# Side-chain swaps in a minibinder against a CheY-like protein

The starting design was a 76-residue minibinder, modelled with its first helix and the edge of its sheet against a CheY-like chemotaxis protein from Flavobacteriaceae. All structures were computer models, and effects on binding were predicted by evaluating their interfaces, not measured.

Target sequence: MIEPKKIILVDDNKIDLFVNQKIIELFDPDIQIKAFTKATSALCYLKILEFNKDFKSVFIPDAIVLDINMPEMDGFEFLCELEQLEIVKNNSIAVYMLSSSSYPEDMVKAKKHNLCSGYFNKPLTKAMLVNMLSYENSGFSLGNY

Starting binder sequence: NSKDKKVILKSIVNGQDIEAESNPTDKSLKKAFRKIVKKARKIAGKKAKIIITLVDDDGNEQDIPINLEGVDEEEQ

Co-folded model of the target and the binder:
């Protein structure tokens, strides 16, 4: 029996956050979502999970979907902080970056981070969710867009 | 800015409100977490399951279920 997938969304734009959350819910209503409007709050949450060694009591994400342009701590700064966390190092957490535009420099930066598994344009699509969550990964080799 | 911002860890344990304030640094956050766990253990015992609510400086809340038995006691 496959455990329900768990996704963290981080995006300071409340409208984009709401839209992407609804897209995920329509795709699979069993997916568990935690949404953060601040990168620093998402980091605090993940650090508290590290303090608790009982995995049954905690929400450890399968994927983190992360906006690039955020105030105070942008998506690349957040990605660097994630790479230092033991919970991230010790679990199979995939990170995907979202952008409102396809700026080539940001795509090149994203590819330099081993933790970053993909770079997508907003909003999320069904194809992106299939890719992120590996529902049909075996037997299919499709692009991220 | 994020360095001057505070977060609050709070919980309700057997009807008692407990909380600890933290800076967003690793050391400060770990200290606040241990303070909450210590208080919760005194109220409900070492094997209790509680919910810690993380509150950011805008008032946004995230609930984190914690099994007190799974928290390391060595460093209190």
């Amino acid at each position: 029996m496959i455990e329900p997938k768990k996704i963290i969304l981080v995006d300071d734009n409340k409208i984009d956050l709401f839209v992407n959350q609804k897209i995920i819910e329509l795709f699979d209503p069993d997916i568990q979502i935690k949404a953060f409007t601040k990168a620093t709050s998402a980091l605090c949450y993940l650090k508290i999970l590290e303090f608790n060694k009982d995995f049954k009591s905690v929400f450890i994400p399968d994927a983190i979907v992360l906006d690039i342009n955020m105030p105070e701590m942008d998506g690349f700064e957040f990605l660097c902080e994630l790479e230092q966390l033991e919970i991230v190092k010790n679990n199979s957490i995939a990170v995907y970056m979202l952008s409102s535009s396809s700026y080539p420099e940001d795509m090149v930066k994203a590819k330099k981070h081993n933790l970053c598994s993909g770079y997508f344009n907003k909003p999320l699509t069904k194809a992106m969710l299939v890719n992120m969550l590996s529902y049909e990964n075996s037997g299919f080799s499709l692009g991220n867009y | 800015n994020s360095k001057d911002k505070k977060v609050i860890l709070k919980s309700i344990v057997n009807g008692q409100d407990i909380e600890a304030e933290s800076n967003p640094t690793d050391k400060s956050l770990k200290k606040a977490f241990r303070k909450i766990v210590k208080k919760a253990r005194k109220i409900a015992g070492k094997k209790a399951k509680i919910i810690i609510t993380l509150v950011d400086d805008d008032g946004n809340e995230q609930d984190i279920p914690i099994n007190l038995e799974g928290v390391d006691e060595e460093e209190q």

The binder's Leu9, Leu29, Phe33, Leu54 and Ile64 gathered around Ile48, on a target helix that also presented Cys44, Tyr45 and Phe51. To one side, the binder's fourth strand formed hydrogen bonds with the target's Lys34, Ala35 and Thr37. Acidic binder residues paired with the target's Lys38, Lys47 and Lys53. Each round applied swaps to the current lead, meaning the best design so far, and compared the result with it.

1. The first round combined N67H and D72Q. The binder's Asn67 had hydrogen-bonded to target Asp54, and its Asp72 had formed a salt bridge with target Lys53. The pair was predicted to be tolerated, with no real change in rank, and the starting design remained the lead. Both new side chains only grazed the target, and the backbone hydrogen bond from binder Gly70 to Lys53 disappeared. These peripheral polar contacts apparently contributed little.

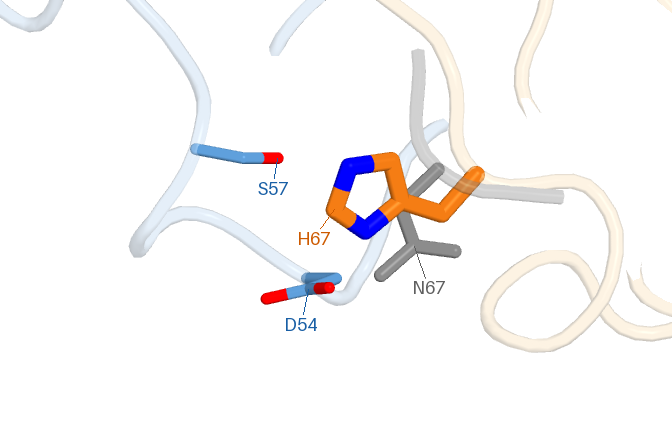
N67H is shown with target Asp54 and Ser57; in the close-ups, the old side chain is gray, the new one orange and target residues blue. In every panel, a dashed line is a polar contact in that particular model; some don't hold up in repeat predictions, and the text doesn't count them.

2. F33L and I64F altered the binder's hydrophobic patch, where Phe33 had lain against target Ile48 and Phe51, and Ile64 against target Tyr45 and Ile48. The variant ranked far lower and was dropped. Phe64 kept the same partners, but Leu33 reached only Phe51, and binder Leu9 also lost Ile48. Shrinking one side chain while enlarging another probably spoiled the fit around Ile48.

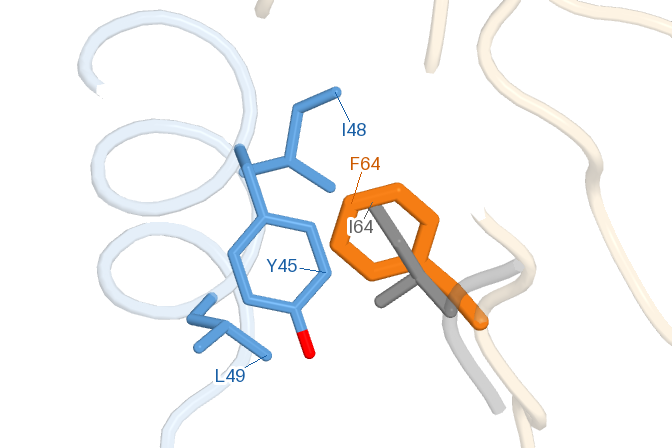
I64F is shown with target Tyr45, Ile48 and Leu49.

3. N67H returned alongside L29Y. On the binder's first helix, Leu29 had touched target Cys44, Lys47, Ile48 and Phe51, while Asn67 had bonded to target Asp54. By the model, this design was less likely to bind, and it was set aside. Tyr29 retained only Lys47 and Phe51, and binder Asp26 lost its salt bridge. Since N67H had been tolerated in round 1, tyrosine was the likelier cause, perhaps because its hydroxyl suited this greasy site poorly.

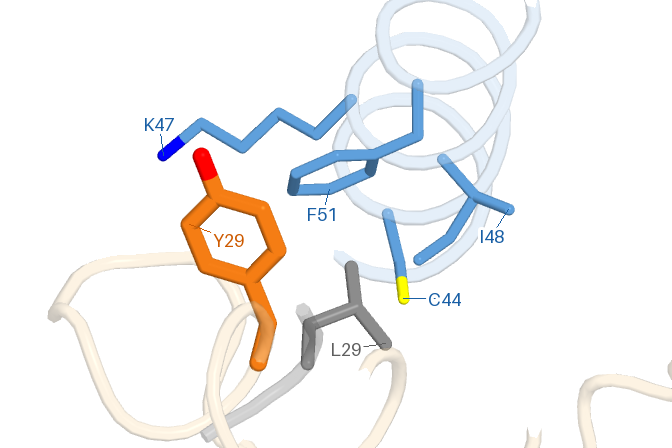
L29Y is shown with target Cys44, Lys47, Ile48 and Phe51.

4. The binder's Lys30 rested on target Phe51, and its Asp58 paired with target Lys38. Swapping them, as K30R and D58N, was predicted to be damaging, so the lead stood. Arg30 still met Phe51, but neutral Asn58 gave up the salt bridge, and binder Lys5 now lay near the like-charged Lys38. A poorer charge balance around that target lysine was a plausible explanation.

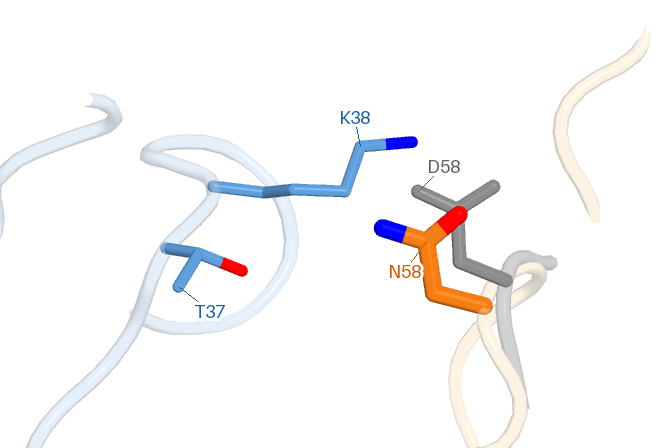
D58N is shown with target Thr37 and Lys38.

5. V7A and P65S changed two binder strand residues with only faint contacts, Val7 to target Cys44 and Pro65 to target Asn52, Ser57 and Val58. The design ranked far lower and was discarded. Neither replacement held a steady contact, and binder Asn67 lost its hydrogen bond. These small losses hardly explained so large a drop; valine's preference for strands or proline's rigidity may have supported the binder's shape.

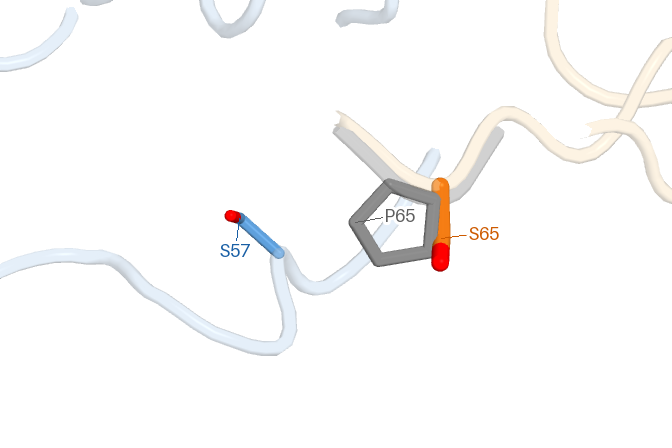
P65S is shown with target Ser57.

6. Next came S2M and L29F. The binder's Ser2 had no stable partner, whereas Leu29 touched target Cys44, Lys47, Ile48 and Phe51. The swaps were predicted to be tolerated but brought no gain, and neither was kept. Phe29 preserved all of leucine's partners, and Met2 reached target Thr40 and Met73. However, binder Leu9 and Leu54 lost Ile48, which may have offset the new contacts.

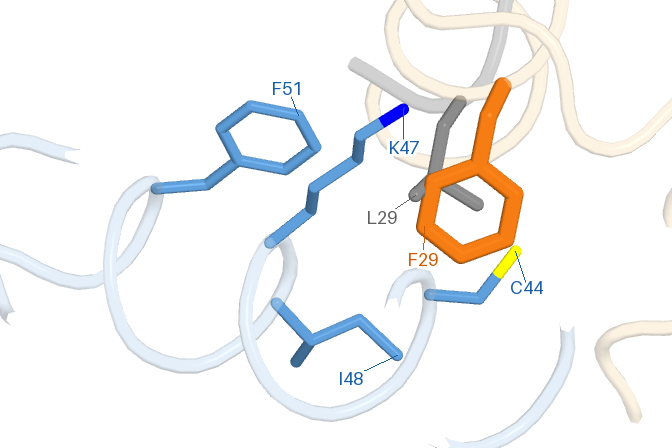
L29F is shown with target Cys44, Lys47, Ile48 and Phe51.

7. S2G and V71I lay in loops near opposite ends of the binder. Ser2 had made no lasting contact, and Val71 had brushed target Phe51 and Asn52. The model judged the variant less likely to bind, leaving the lead unchanged. Gly2 found no partner, Ile71 only skimmed Asn52, and binder Gly70 lost its backbone bond to target Lys53. Round 1 had tolerated that loss, so added flexibility or a poorer loop fit may have mattered more.

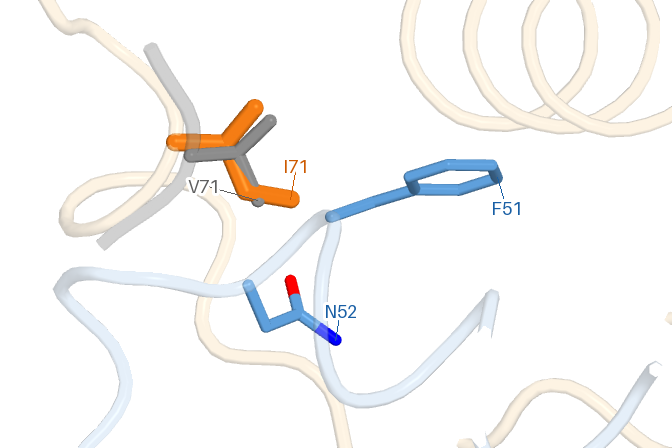
V71I is shown with target Phe51 and Asn52.

8. On the binder's fourth strand, N60H replaced an asparagine hydrogen-bonded to target Thr37, and P65L a proline loosely touching target Asn52, Ser57 and Val58. The pair ranked lower and was not retained. His60 failed to keep the hydrogen bond, and Leu65 made only glancing contacts. Either the missing bond or the loss of proline's backbone constraint could have unsettled this edge.

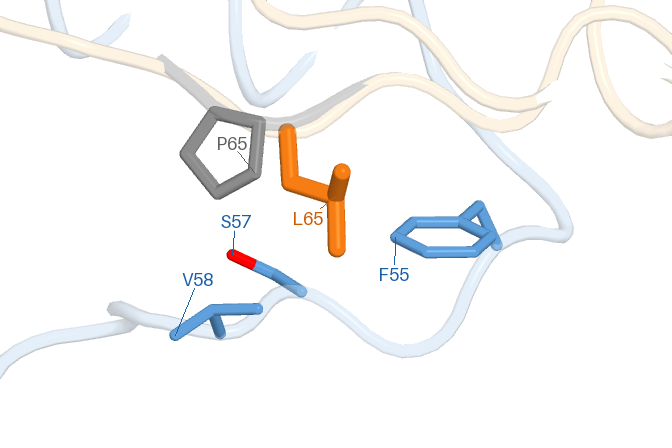
P65L is shown with target Phe55, Ser57 and Val58.

9. This round paired S2P with D26T. The binder's Ser2 had no regular partner, and its Asp26 formed a salt bridge with target Lys47. The combination was predicted to be advantageous and became the current lead. Pro2 lightly touched target Thr40 and Glu72, Thr26 settled against target Phe51, and the backbone of binder Pro24 gained a hydrogen bond to Lys47. These contacts, or a stiffer N-terminus, apparently outweighed the lost salt bridge.

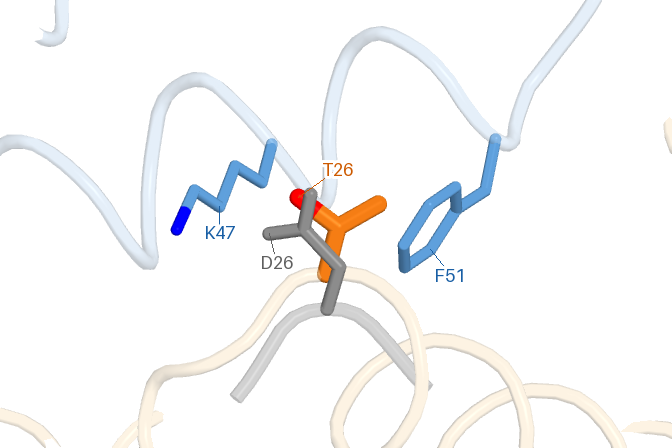
D26T is shown with target Lys47 and Phe51.

10. In the new lead, binder Thr26 touched target Phe51 and binder Asp72 lay against target Lys53. T26D and D72W together ranked lower, and neither was carried forward. Asp26 recovered its salt bridge to target Lys47, while Trp72 contacted Phe51 and Lys53 and made a backbone hydrogen bond to Phe51. Binder Leu29, however, lost Phe51 as it regained target Ile48. The result was consistent with a preference for Thr26, although the bulky tryptophan could also have been responsible.

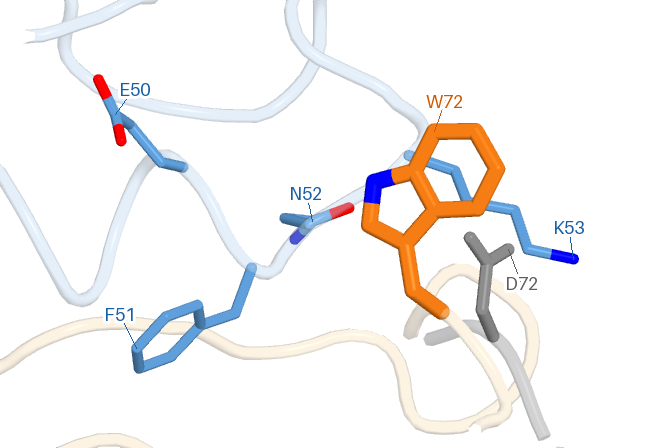
D72W is shown with target Glu50, Phe51, Asn52 and Lys53.

11. Q62L and V71Y followed. The binder's Gln62 had hydrogen-bonded to the backbone of target Ala35 while lying against Phe36, and Val71 had grazed target Phe51 and Asn52. By the model, the variant was far less likely to bind, and the lead was retained. Leu62 touched target Phe36 and Tyr45 but could not form the hydrogen bond, and Tyr71 added no firm contact. Greater hydrophobicity was probably a poor substitute for a polar link to the target's strand.

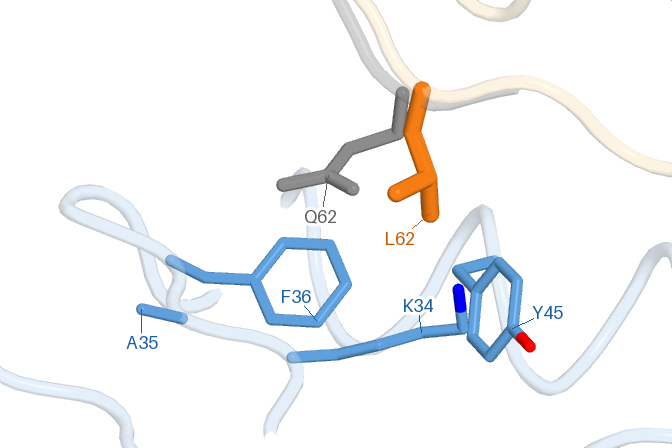
Q62L is shown with target Lys34, Ala35, Phe36 and Tyr45.

12. The binder's Leu9 met target Ile48, and its Asp72 met target Lys53. Introducing L9F and D72G was predicted to be severely damaging, and both were rejected. Phe9 still reached Ile48, but binder Val7 lost target Cys44, and Gly72 had no consistent contact. The larger ring may have crowded the hydrophobic patch, or glycine may have loosened the loop.

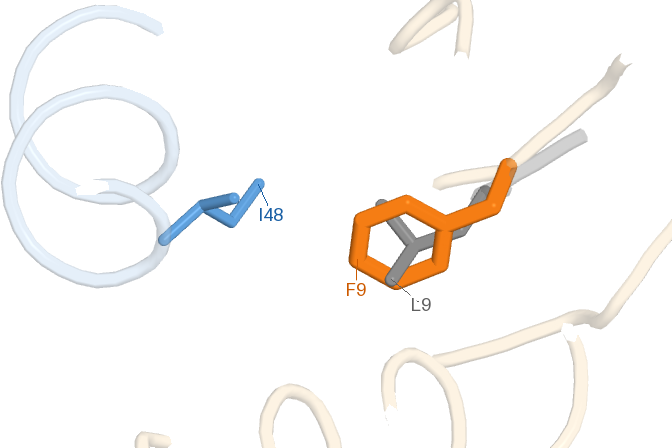
L9F is shown with target Ile48.

13. L29F was tried again, now with Q62A. Binder Leu29 had touched target Cys44, Lys47 and Phe51, and Gln62 had bonded to the backbone of target Ala35. The design ranked far below the lead and was dropped. Phe29 added target Ile48, though binder Leu9 and Leu54 lost it, as in round 6. Ala62 touched target Phe36 without the hydrogen bond. Because L29F had been tolerated in that earlier setting, this round and round 11 together pointed to Gln62 as important.

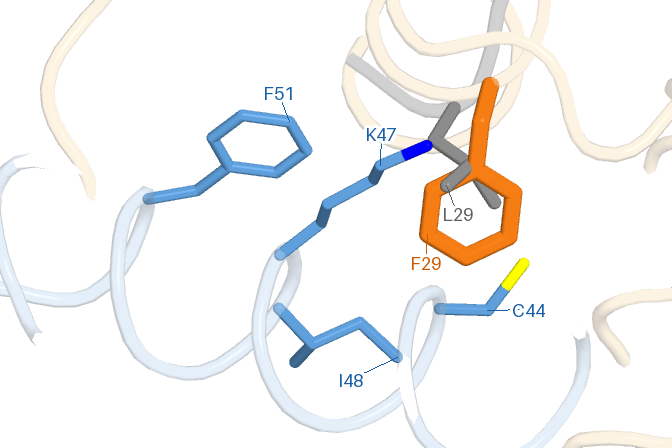
L29F is shown with target Cys44, Lys47, Ile48 and Phe51.

14. K5H replaced a binder lysine that formed a salt bridge with target Glu72, and I66F an isoleucine in light contact with target Asn52. The pair was predicted to be tolerated, ranking about level with the lead, which stayed in place. His5 hydrogen-bonded to Glu72, and Phe66 reached target Ile48 and Asn52, while binder Phe33 lost Ile48. The contacts seemed to have been redistributed without net benefit.

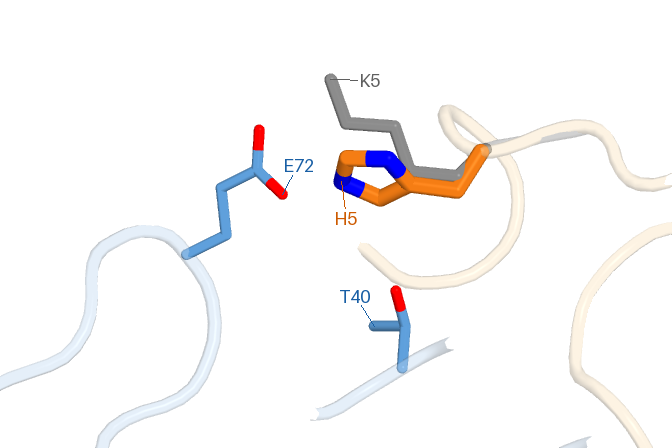
K5H is shown with target Thr40 and Glu72.

15. L54E and N60Q changed the binder's sheet, where Leu54 had covered target Cys44, Tyr45 and Ile48, and Asn60 had bonded to target Thr37. The model rated this variant far less likely to bind, and it was discarded. Gln60 kept the Thr37 bond and added one to target Ala35. Glu54 bonded to the backbone of Tyr45 but lost Ile48. Placing a charge in the hydrophobic patch probably cost more than the new hydrogen bonds returned.

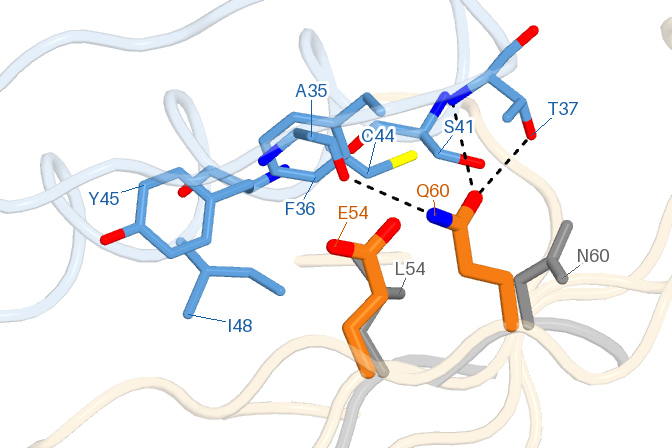
L54E and N60Q are shown with target Ala35, Thr37, Cys44, Tyr45 and Ile48.

16. D56E and D58E each lengthened a binder acid by one carbon. Asp56 had touched target Lys38 and hydrogen-bonded to target Ser41, and Asp58 had formed a salt bridge with Lys38. The variant ranked lower, so the aspartates stayed. Glu56 kept the Ser41 bond, but both residues left Lys38, with Glu58 pairing with target Lys14 instead. Taken with round 4, this suggested that reach mattered here as well as charge.

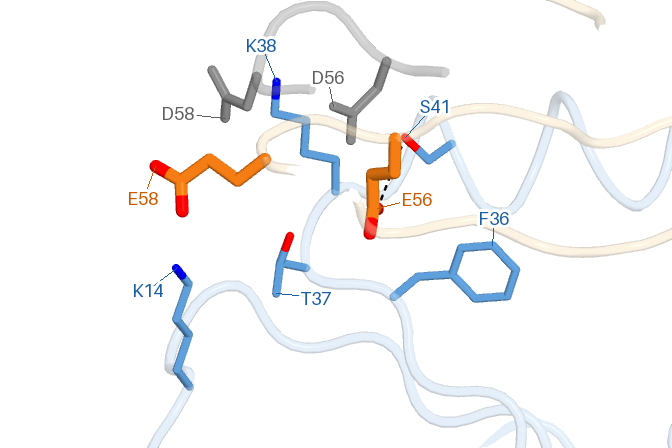
D56E and D58E are shown with target Lys14, Lys38 and Ser41.

17. D63S and D72M removed two binder acids. Asp63 had only skimmed target Lys34 and Tyr45, and Asp72 had rested against target Lys53. The predicted effect was about neutral, and the lead did not change. Ser63 and Met72 stayed in slight contact with the same partners. Neither negative charge appeared necessary, in agreement with round 1 for position 72.

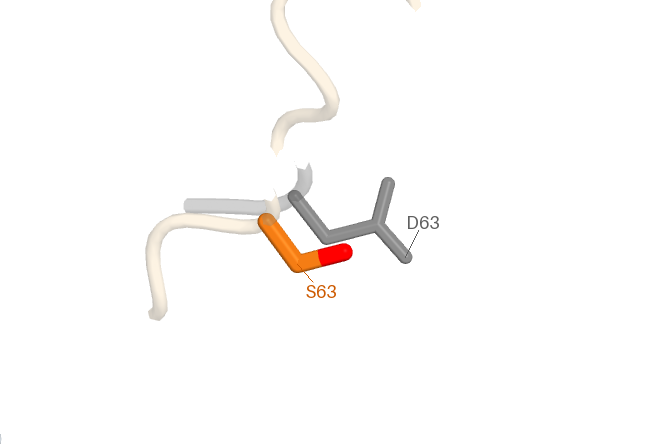
D63S is shown with no target residue close enough to be drawn.

18. V7L and L29A involved binder residues that shared target Cys44, with Leu29 also touching target Lys47 and Phe51. The swaps were predicted to be strongly damaging and were not kept. Leu7 reached target Ser41 and Cys44, but Ala29 retained only Phe51. Alanine probably left a gap over the target helix, although round 5 left open the possibility that Val7 was also hard to replace.

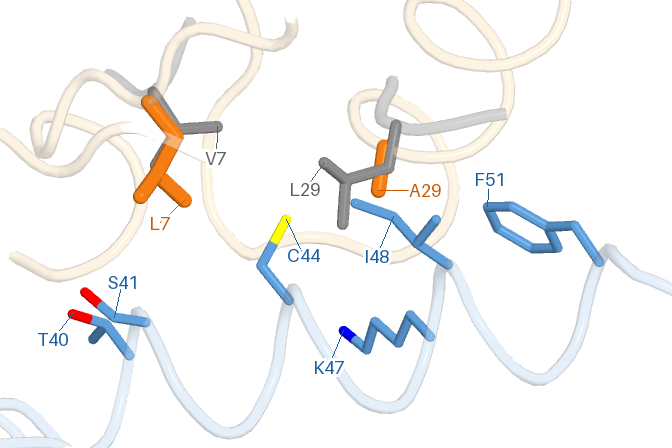
L29A and V7L are shown with target Ser41, Cys44, Lys47 and Phe51.

19. K5A and D72P replaced binder Lys5, which paired with target Glu72, and binder Asp72, which touched target Lys53. This design ranked higher and became the current lead. Ala5 lay against target Thr40, and Pro72 maintained the Lys53 contact. Binder Pro24 gained target Thr40 and Cys44, and Thr26 hydrogen-bonded to target Lys47. The small alanine may have allowed a closer fit, or proline may have steadied its loop; their contributions could not be separated.

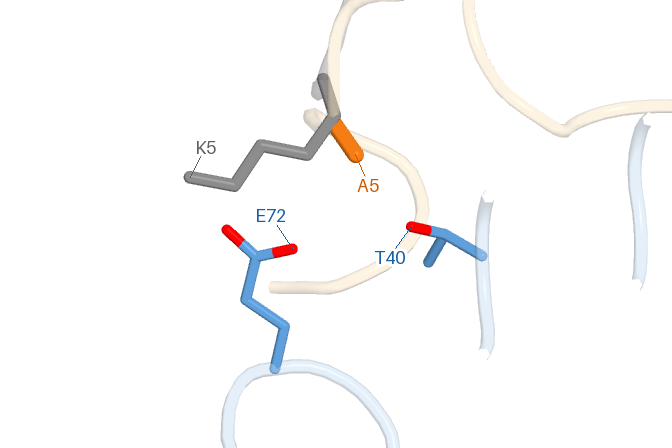
K5A is shown with target Thr40 and Glu72.

The design from round 19 was the best overall. It carried S2P, K5A, D26T and D72P, ranked above the starting design and had a confidently predicted interface.

Final binder sequence: NPKDAKVILKSIVNGQDIEAESNPTTKSLKKAFRKIVKKARKIAGKKAKIIITLVDDDGNEQDIPINLEGVPEEEQ

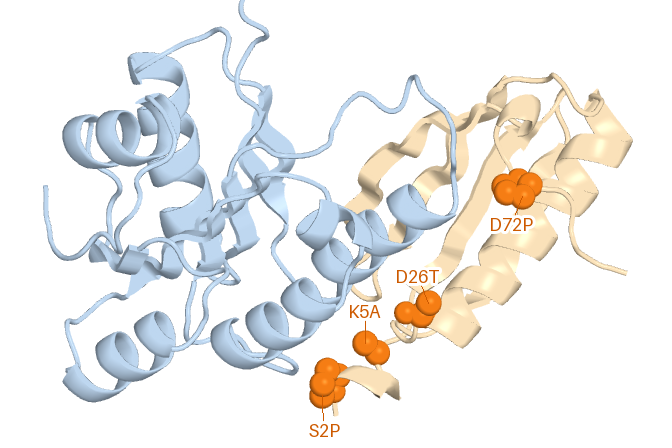
The final complex is shown with the target in pale blue, the binder in pale orange and the side chains that differ from the start as orange spheres.

Because every round changed two residues, preferences at single positions remained inferences. The predictions favored a closely fitted hydrophobic surface over the target's Cys44, Tyr45, Ile48 and Phe51, supplied by binder Val7, Leu9, Leu29, Phe33, Leu54 and Ile64. Position 29 accepted phenylalanine in one setting, but designs with tyrosine or alanine there ranked lower. Resizing the other members of this patch, or placing a charge at position 54, accompanied large drops.

Beside that patch, the predictions favored precise polar partners: binder Gln62 for the backbone of target Ala35, Asn60 for target Thr37, and the short acids Asp56 and Asp58 for target Ser41 and Lys38. Salt bridges to the target's Lys47, Lys53 and Glu72 appeared dispensable. At the binder's margins, the model preferred compact or rigid residues, namely Pro2, Ala5, Thr26 and Pro72, with Pro65 and Val71 left in place. The changes to avoid, by these predictions, were glycine in the terminal loops, loss of the Gln62 hydrogen bond, and any disturbance of the acids around target Lys38.